Target, holo-[acyl-carrier-protein] synthase from Buchnera aphidicola subsp. Acyrthosiphon pisum: MSIIGIGIDFVEILRIKNIFLKYGDKFARKILSTEEWKKYILIDDSISFLAKKFVAKEAASKALGTGINHQITFNQLEFYKNKSGKPKLRFLKHALKKSKEIQCKSIHVSISDQKLYAYALVILEN

Starting minibinder, 70 residues: MSRRRRFTLEISVRPPVDDELLRALRRFMEASVAEAEADGMSEANLRRLRRLFRYAIENLAAGPTRVRIR

Backbone model:
Amino acid sequence: MSIIGIGIDFVEILRIKNIFLKYGDKFARKILSTEEWKKYILIDDSISFLAKKFVAKEAASKALGTGINHQITFNQLEFYKNKSGKPKLRFLKHALKKSKEIQCKSIHVSISDQKLYAYALVILEN
Amino acid sequence: MSRRRRFTLEISVRPPVDDELLRALRRFMEASVAEAEADGMSEANLRRLRRLFRYAIENLAAGPTRVRIR
């Protein structure tokens, strides 16, 4: 297997808090997939959830080599946890098409946060 | 496909990062390498990943960075 893409990003949690204070659920609707939205409406700590999703999706878009643009949008980069609680990434729509074009067969995901920042790493292998 | 295809490493950089943030990122990257190793990433790819992380840390204060790997 070869590494074909790597994305890393970090974001100040205060930045996400300020966006959320201004836009509320409109921000969440912009960045979450349908399945992620279902989880979002059940959680108490919206800021932490959204910060981790935002930074993870930025990292995923960088790993694809596209960044977020009018074709590759946040809601096409769906993160979930498997049964052991490990973060996983699923590409949808245009992002899925792009992943097939670069022959992505394996995805490694790391997501973390602390008091001030959230971090994400996405690695694509073929 | 052309042999000239490359990896892309892009990092968003805000205002110049301080030493505390760099240390936190270094710890995160080290933990991420350990997770990738546990997931079965080859030793050759782990070495490439470590090099990319070193490069990324060195360039975070300079602005967004795109790294191409051959």

Every structure here is predicted, and every binding outcome is inferred from those predictions rather than measured.

Trial 1. Does the binder edit M1E make association with the target less stable?

Result: No, predicted stability is about the same. Neither methionine nor glutamate at this loop position keeps a steady contact with the target. The starting design remains the template, the best design so far, on which each new trial is built.

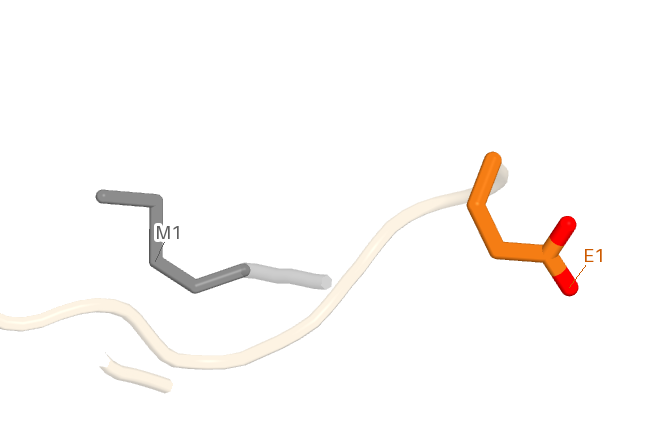
M1E, with the old binder laid onto the new pose, the old side chain gray and the new one orange; target residues, blue in close-ups, are too distant to be drawn. Throughout, dashed lines are the polar contacts of just the one model drawn; the text counts only contacts that most of the models share.

Trial 2. Would S32K likely compromise the binder's hold on the target?

Result: Yes, the predicted hold is far worse. Ser32, in the binder's first helix, hydrogen-bonds to target Ser110, whereas the lysine variant cannot be placed reliably. A long, positively charged side chain probably fits poorly against this strand. The edit is dropped.

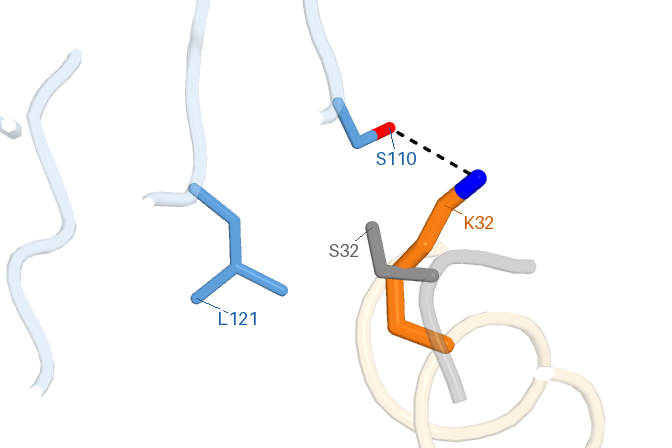
S32K beside target Ser110 and Leu121.

Trial 3. Do S12T, F28W and L49V together reduce how well the binder holds on?

Result: No, the modelled hold becomes slightly firmer. In the first helix, Trp28 keeps phenylalanine's packing against target Ile8, Ser110, Ser112, Tyr119, Ala120 and Leu121. It also hydrogen-bonds to Ser110, as tryptophan's ring NH allows. Val49, in the second helix, meets target Ile123 as leucine does, while the loop's Thr12 loses serine's hydrogen bond to target Lys62. No single edit can take the credit, and all three enter the template.

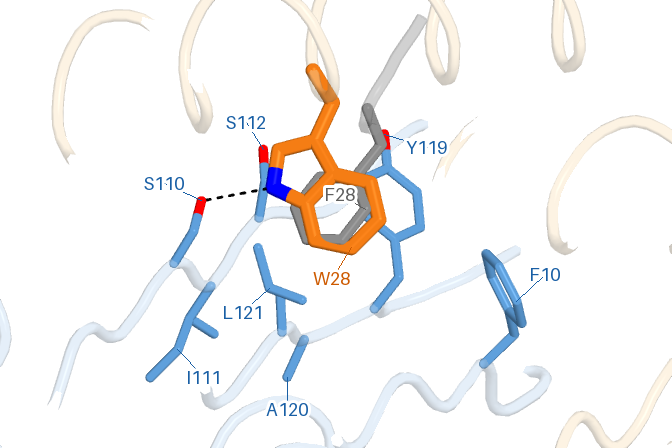
F28W among target Phe10, Ser110, Ser112, Tyr119, Ala120 and Leu121.

Trial 4. Is the combination of F7A, L21V and D39E an upgrade?

Result: No, it is a predicted downgrade. In the template, loop residue Phe7 rests on target Ile3, Gly5 and Ile6. From the first helix, Leu21 meets target Gln114 and Tyr117, and Asp39 forms a salt bridge with target Lys86. Shrinking two hydrophobic side chains may cost packing, but the variant's placement is too uncertain to tell. The template stays.

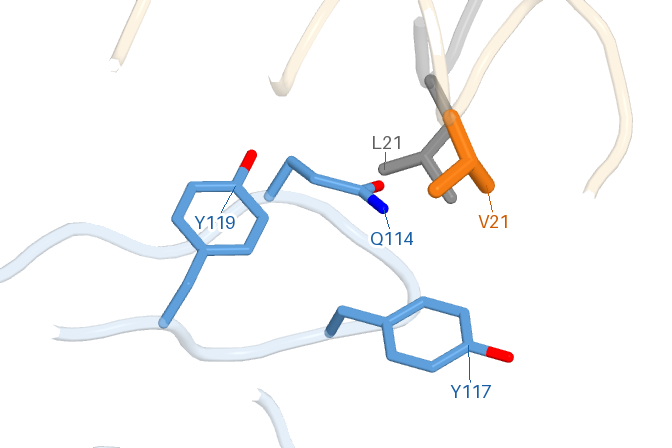
L21V near target Gln114, Tyr117 and Tyr119.

Trial 5. What happens to binding with R5A, E20W and V49L?

Result: Predicted binding gets weaker. Trp20, in the first helix, reaches target Gln114, Lys115 and Tyr117, where glutamate has no steady partner. The binder's loop loses the contact between Arg5 and target Ile4, Leu49 still meets target Ile123, and the pose shifts. New contacts from a bulky ring evidently do not guarantee a better design. None of these edits is kept.

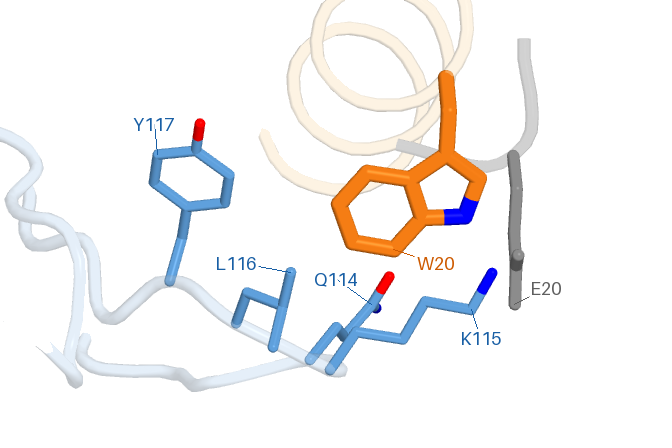
E20W alongside target Gln114, Lys115, Leu116 and Tyr117.

Trial 6. Would the binder bind better or worse after W28M and V49L?

Result: Worse, according to the prediction. In a shifted pose, Met28 picks up target Phe10 but loses Ile8, Ser112 and Ser110, hydrogen bond included. Leu49 touches target Ile3 as well as Ile123. A flexible methionine may replace the broad ring poorly, although V49L also appears in the previous trial and could contribute. Both edits are discarded.

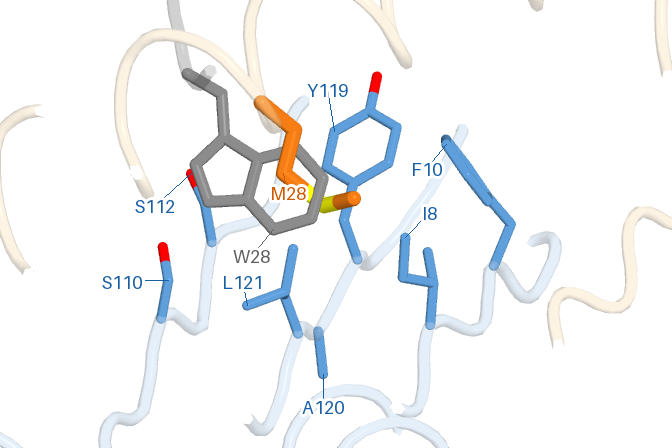
W28M among target Ile8, Phe10, Ser110, Tyr119 and Leu121.

Trial 7. Do F7V, W28F and L60P make the association less stable?

Result: No, computed stability is about the same. Phe28 keeps the ring packing without the hydrogen bond to target Ser110. Val7 touches only target Ile4, and Pro60, in the second helix, gives up leucine's contact with target Phe10. The binder shifts, and its Glu10 makes a backbone hydrogen bond with target Ile6, which might offset the losses. The template is unchanged.

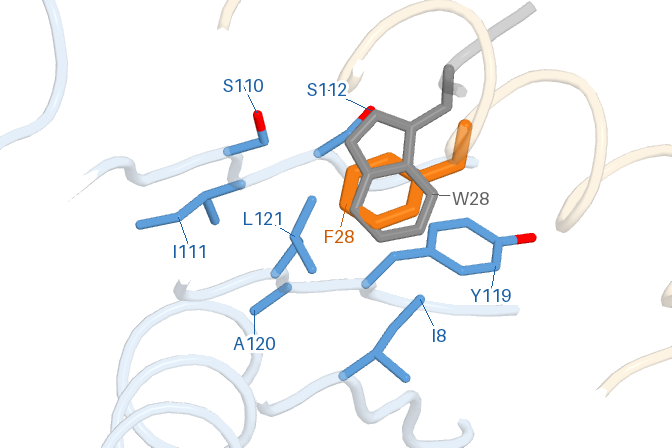
W28F with target Ile8, Ser110, Ser112, Tyr119 and Leu121.

Trial 8. Would P15A likely compromise the binder's hold?

Result: Yes, the hold is predicted to weaken. Loop residue Pro15 has no steady target contact in this template, while Ala15 touches target Tyr117, so the contacts at this position do not explain the result. Proline's rigidity may help organize the loop, since binder Ile11 and Arg14 lose their packing on target Phe10 and Glu12, respectively. Proline stays.

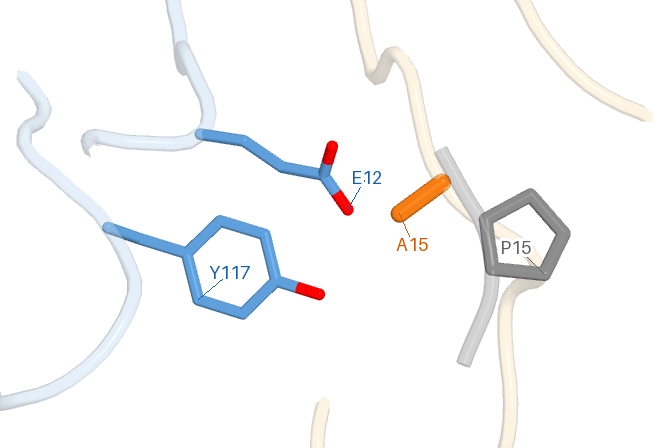
P15A near target Glu12 and Tyr117.

Trial 9. Does F53A reduce how well the binder holds onto the target?

Result: No, the modelled hold is roughly unaffected. Phe53, in the second helix, lies against target Ile8 and Leu121, whereas alanine only grazes target Ile6. The binder moves, bringing its Phe7 against target Tyr23 and Lys30, which may compensate for the missing ring. The edit is not carried forward.

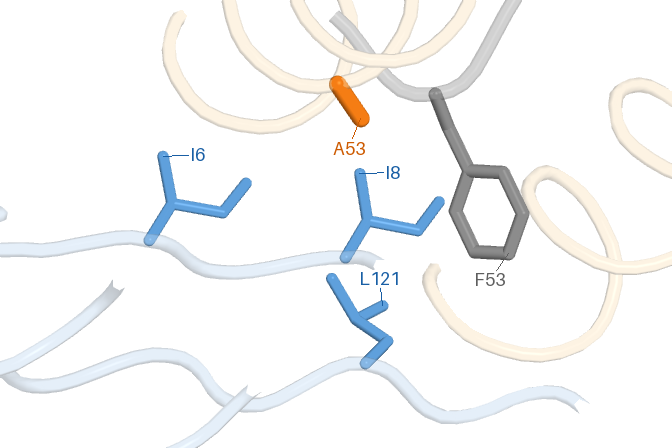
F53A beside target Ile6, Ile8 and Leu121.

Trial 10. Is the pairing of R6K and A36L an upgrade?

Result: Yes, a slight predicted upgrade. In the first helix, Ala36 hardly reaches target His108, but the longer leucine nestles against both His108 and Ile123. In the loop, Lys6 loses arginine's faint contact with target Ile4. The added hydrophobic packing is a plausible cause, though the pose shifts and neither edit is tested alone. Both join the template.

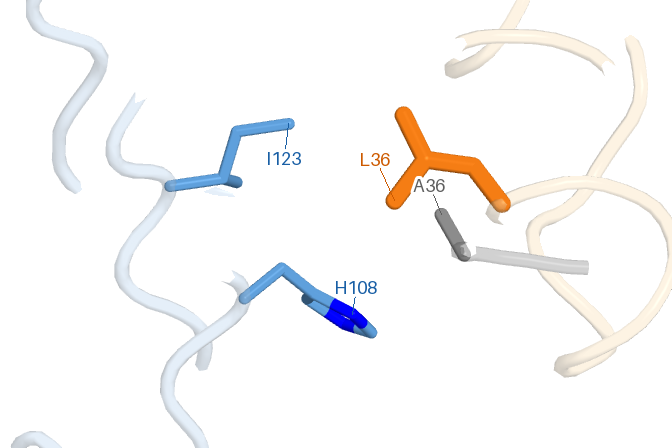
A36L with target His108 and Ile123.

Trial 11. What happens to binding if we go with L52S?

Result: Predicted binding improves greatly. Leucine and serine at this second-helix position both touch target Ile6. Elsewhere, binder Asp18 gains a salt bridge with target Lys115, while binder Asp39 loses its bridge to target Lys86 and binder Ser32 its hydrogen bond to target Ser110. A smaller side chain may let the helix settle better, but the contacts do not explain so large a gain. Ser52 enters the template.

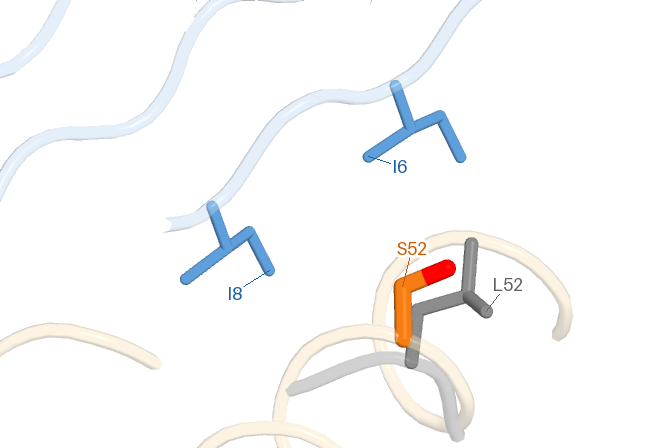
L52S next to target Ile6 and Ile8.

Trial 12. Would the binder bind better or worse after S32E?

Result: Better, by prediction. Ser32 now only brushes target Ser110 and Leu121. Glutamate packs against both and hydrogen-bonds to target His108 and Ser110. Lysine, also long, fares far worse in the starting design, so the benefit probably comes from combining reach with a carboxylate that accepts hydrogen bonds. The edit is carried forward.

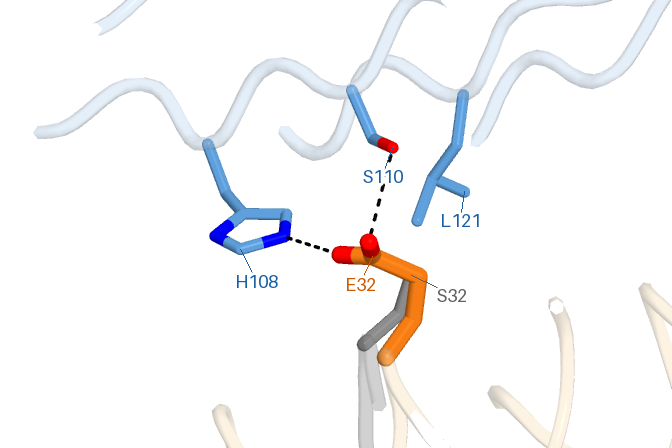
S32E with target His108, Ser110 and Leu121.

Trial 13. Does E10I make the association less stable?

Result: No, expected stability is about the same. In this template, the loop's Glu10 has no lasting target contact, and isoleucine finds none either. Binder Val17 comes to touch target Tyr117 without a clear benefit. The template keeps glutamate.

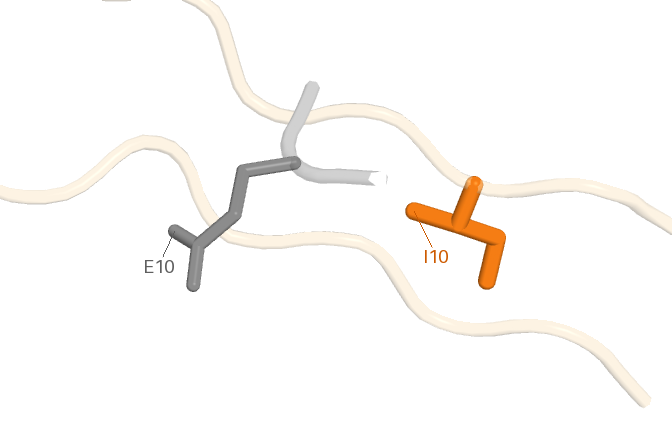
E10I, with the old binder laid onto the new pose and no target residue near enough to draw.

Trial 14. Would P15R likely compromise the hold on the target?

Result: Yes, the computed hold is weaker. Binder Pro15 now sits against target Glu12 and Leu116 and makes a backbone hydrogen bond to target Tyr117. Arginine merely skims Tyr117, and binder Asp18 and Glu20 lose a salt bridge and packing, respectively, with target Lys115. Together with the alanine result, this suggests that proline holds the loop in a useful shape. The edit is dropped.

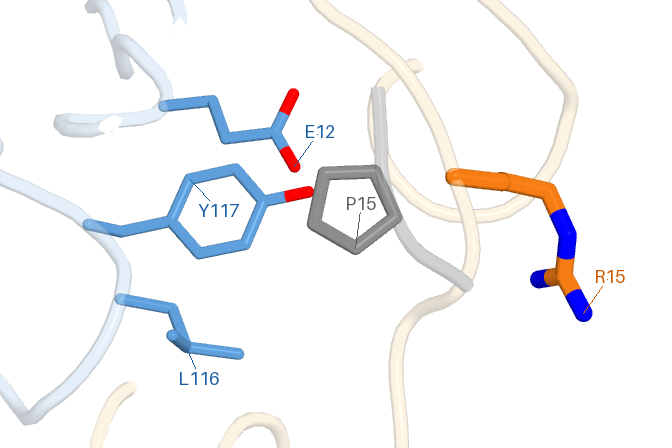
P15R near target Glu12, Leu116 and Tyr117.

Trial 15. Does W28F by itself reduce how well the binder holds on?

Result: Yes, the predicted hold is greatly reduced. Phe28 retains target Tyr119, Ala120 and Leu121 but loses Ile8 and the hydrogen bond to Ser110. The pose shifts, breaking the bonds from binder Pro15 and Asp18 to target Tyr117 and Lys115. Tryptophan's larger ring and NH probably anchor this arrangement. The same edit is tolerated in trial 7, with other edits on an earlier template, so its cost appears to depend on context. Trp28 stays.

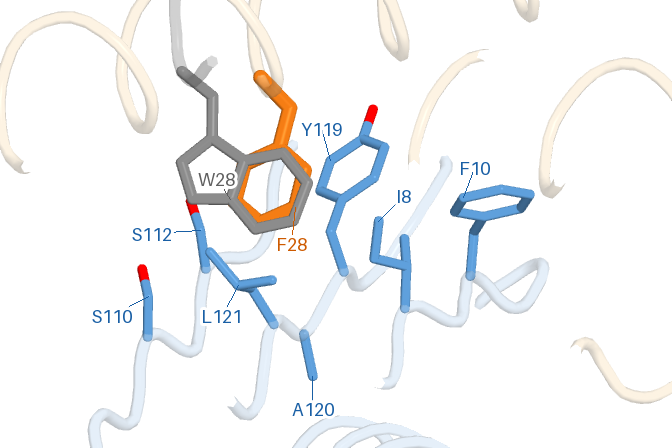
W28F among target Ile8, Phe10, Ser110, Tyr119 and Leu121.

The best design overall comes from trial 12. It carries R6K, S12T, F28W, S32E, A36L, L49V and L52S, and is predicted to bind far better than the start, with a confidently modelled interface.

Final sequence: MSRRRKFTLEITVRPPVDDELLRALRRWMEAEVAELEADGMSEANLRRVRRSFRYAIENLAAGPTRVRIR

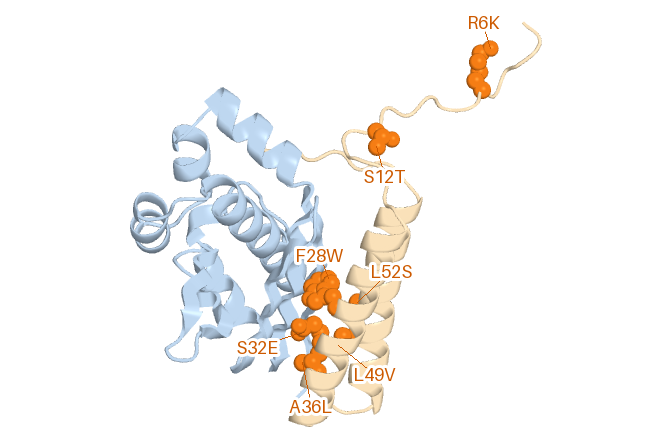
The final complex, with the target pale blue, the binder pale orange and the side chains that differ from the start as orange spheres.

The predictions favor a binder that covers the target's strands with hydrophobic helical faces and a few well-placed polar groups. In the first helix, they favor tryptophan at 28, spanning target Ile8, Tyr119, Ala120 and Leu121 while bonding to Ser110, and glutamate at 32, bonding to target His108 and Ser110. Leucine at 36 appears to suit target His108 and Ile123, though it is never tested alone.

In the second helix, small serine is strongly preferred to leucine at 52, beside target Ile6. Binder Phe53 and Leu60 add packing but seem replaceable in an earlier template. At the target's Lys115 to Tyr117 stretch, the favored binder has a rigid Pro15, with acidic Asp18 and Glu20 pairing with the lysine.

The predictions argue against lysine at 32, alanine or arginine at 15, and giving up tryptophan at 28 in the final arrangement. Edits at binder positions without steady contacts, such as M1E and E10I, bring little predicted change.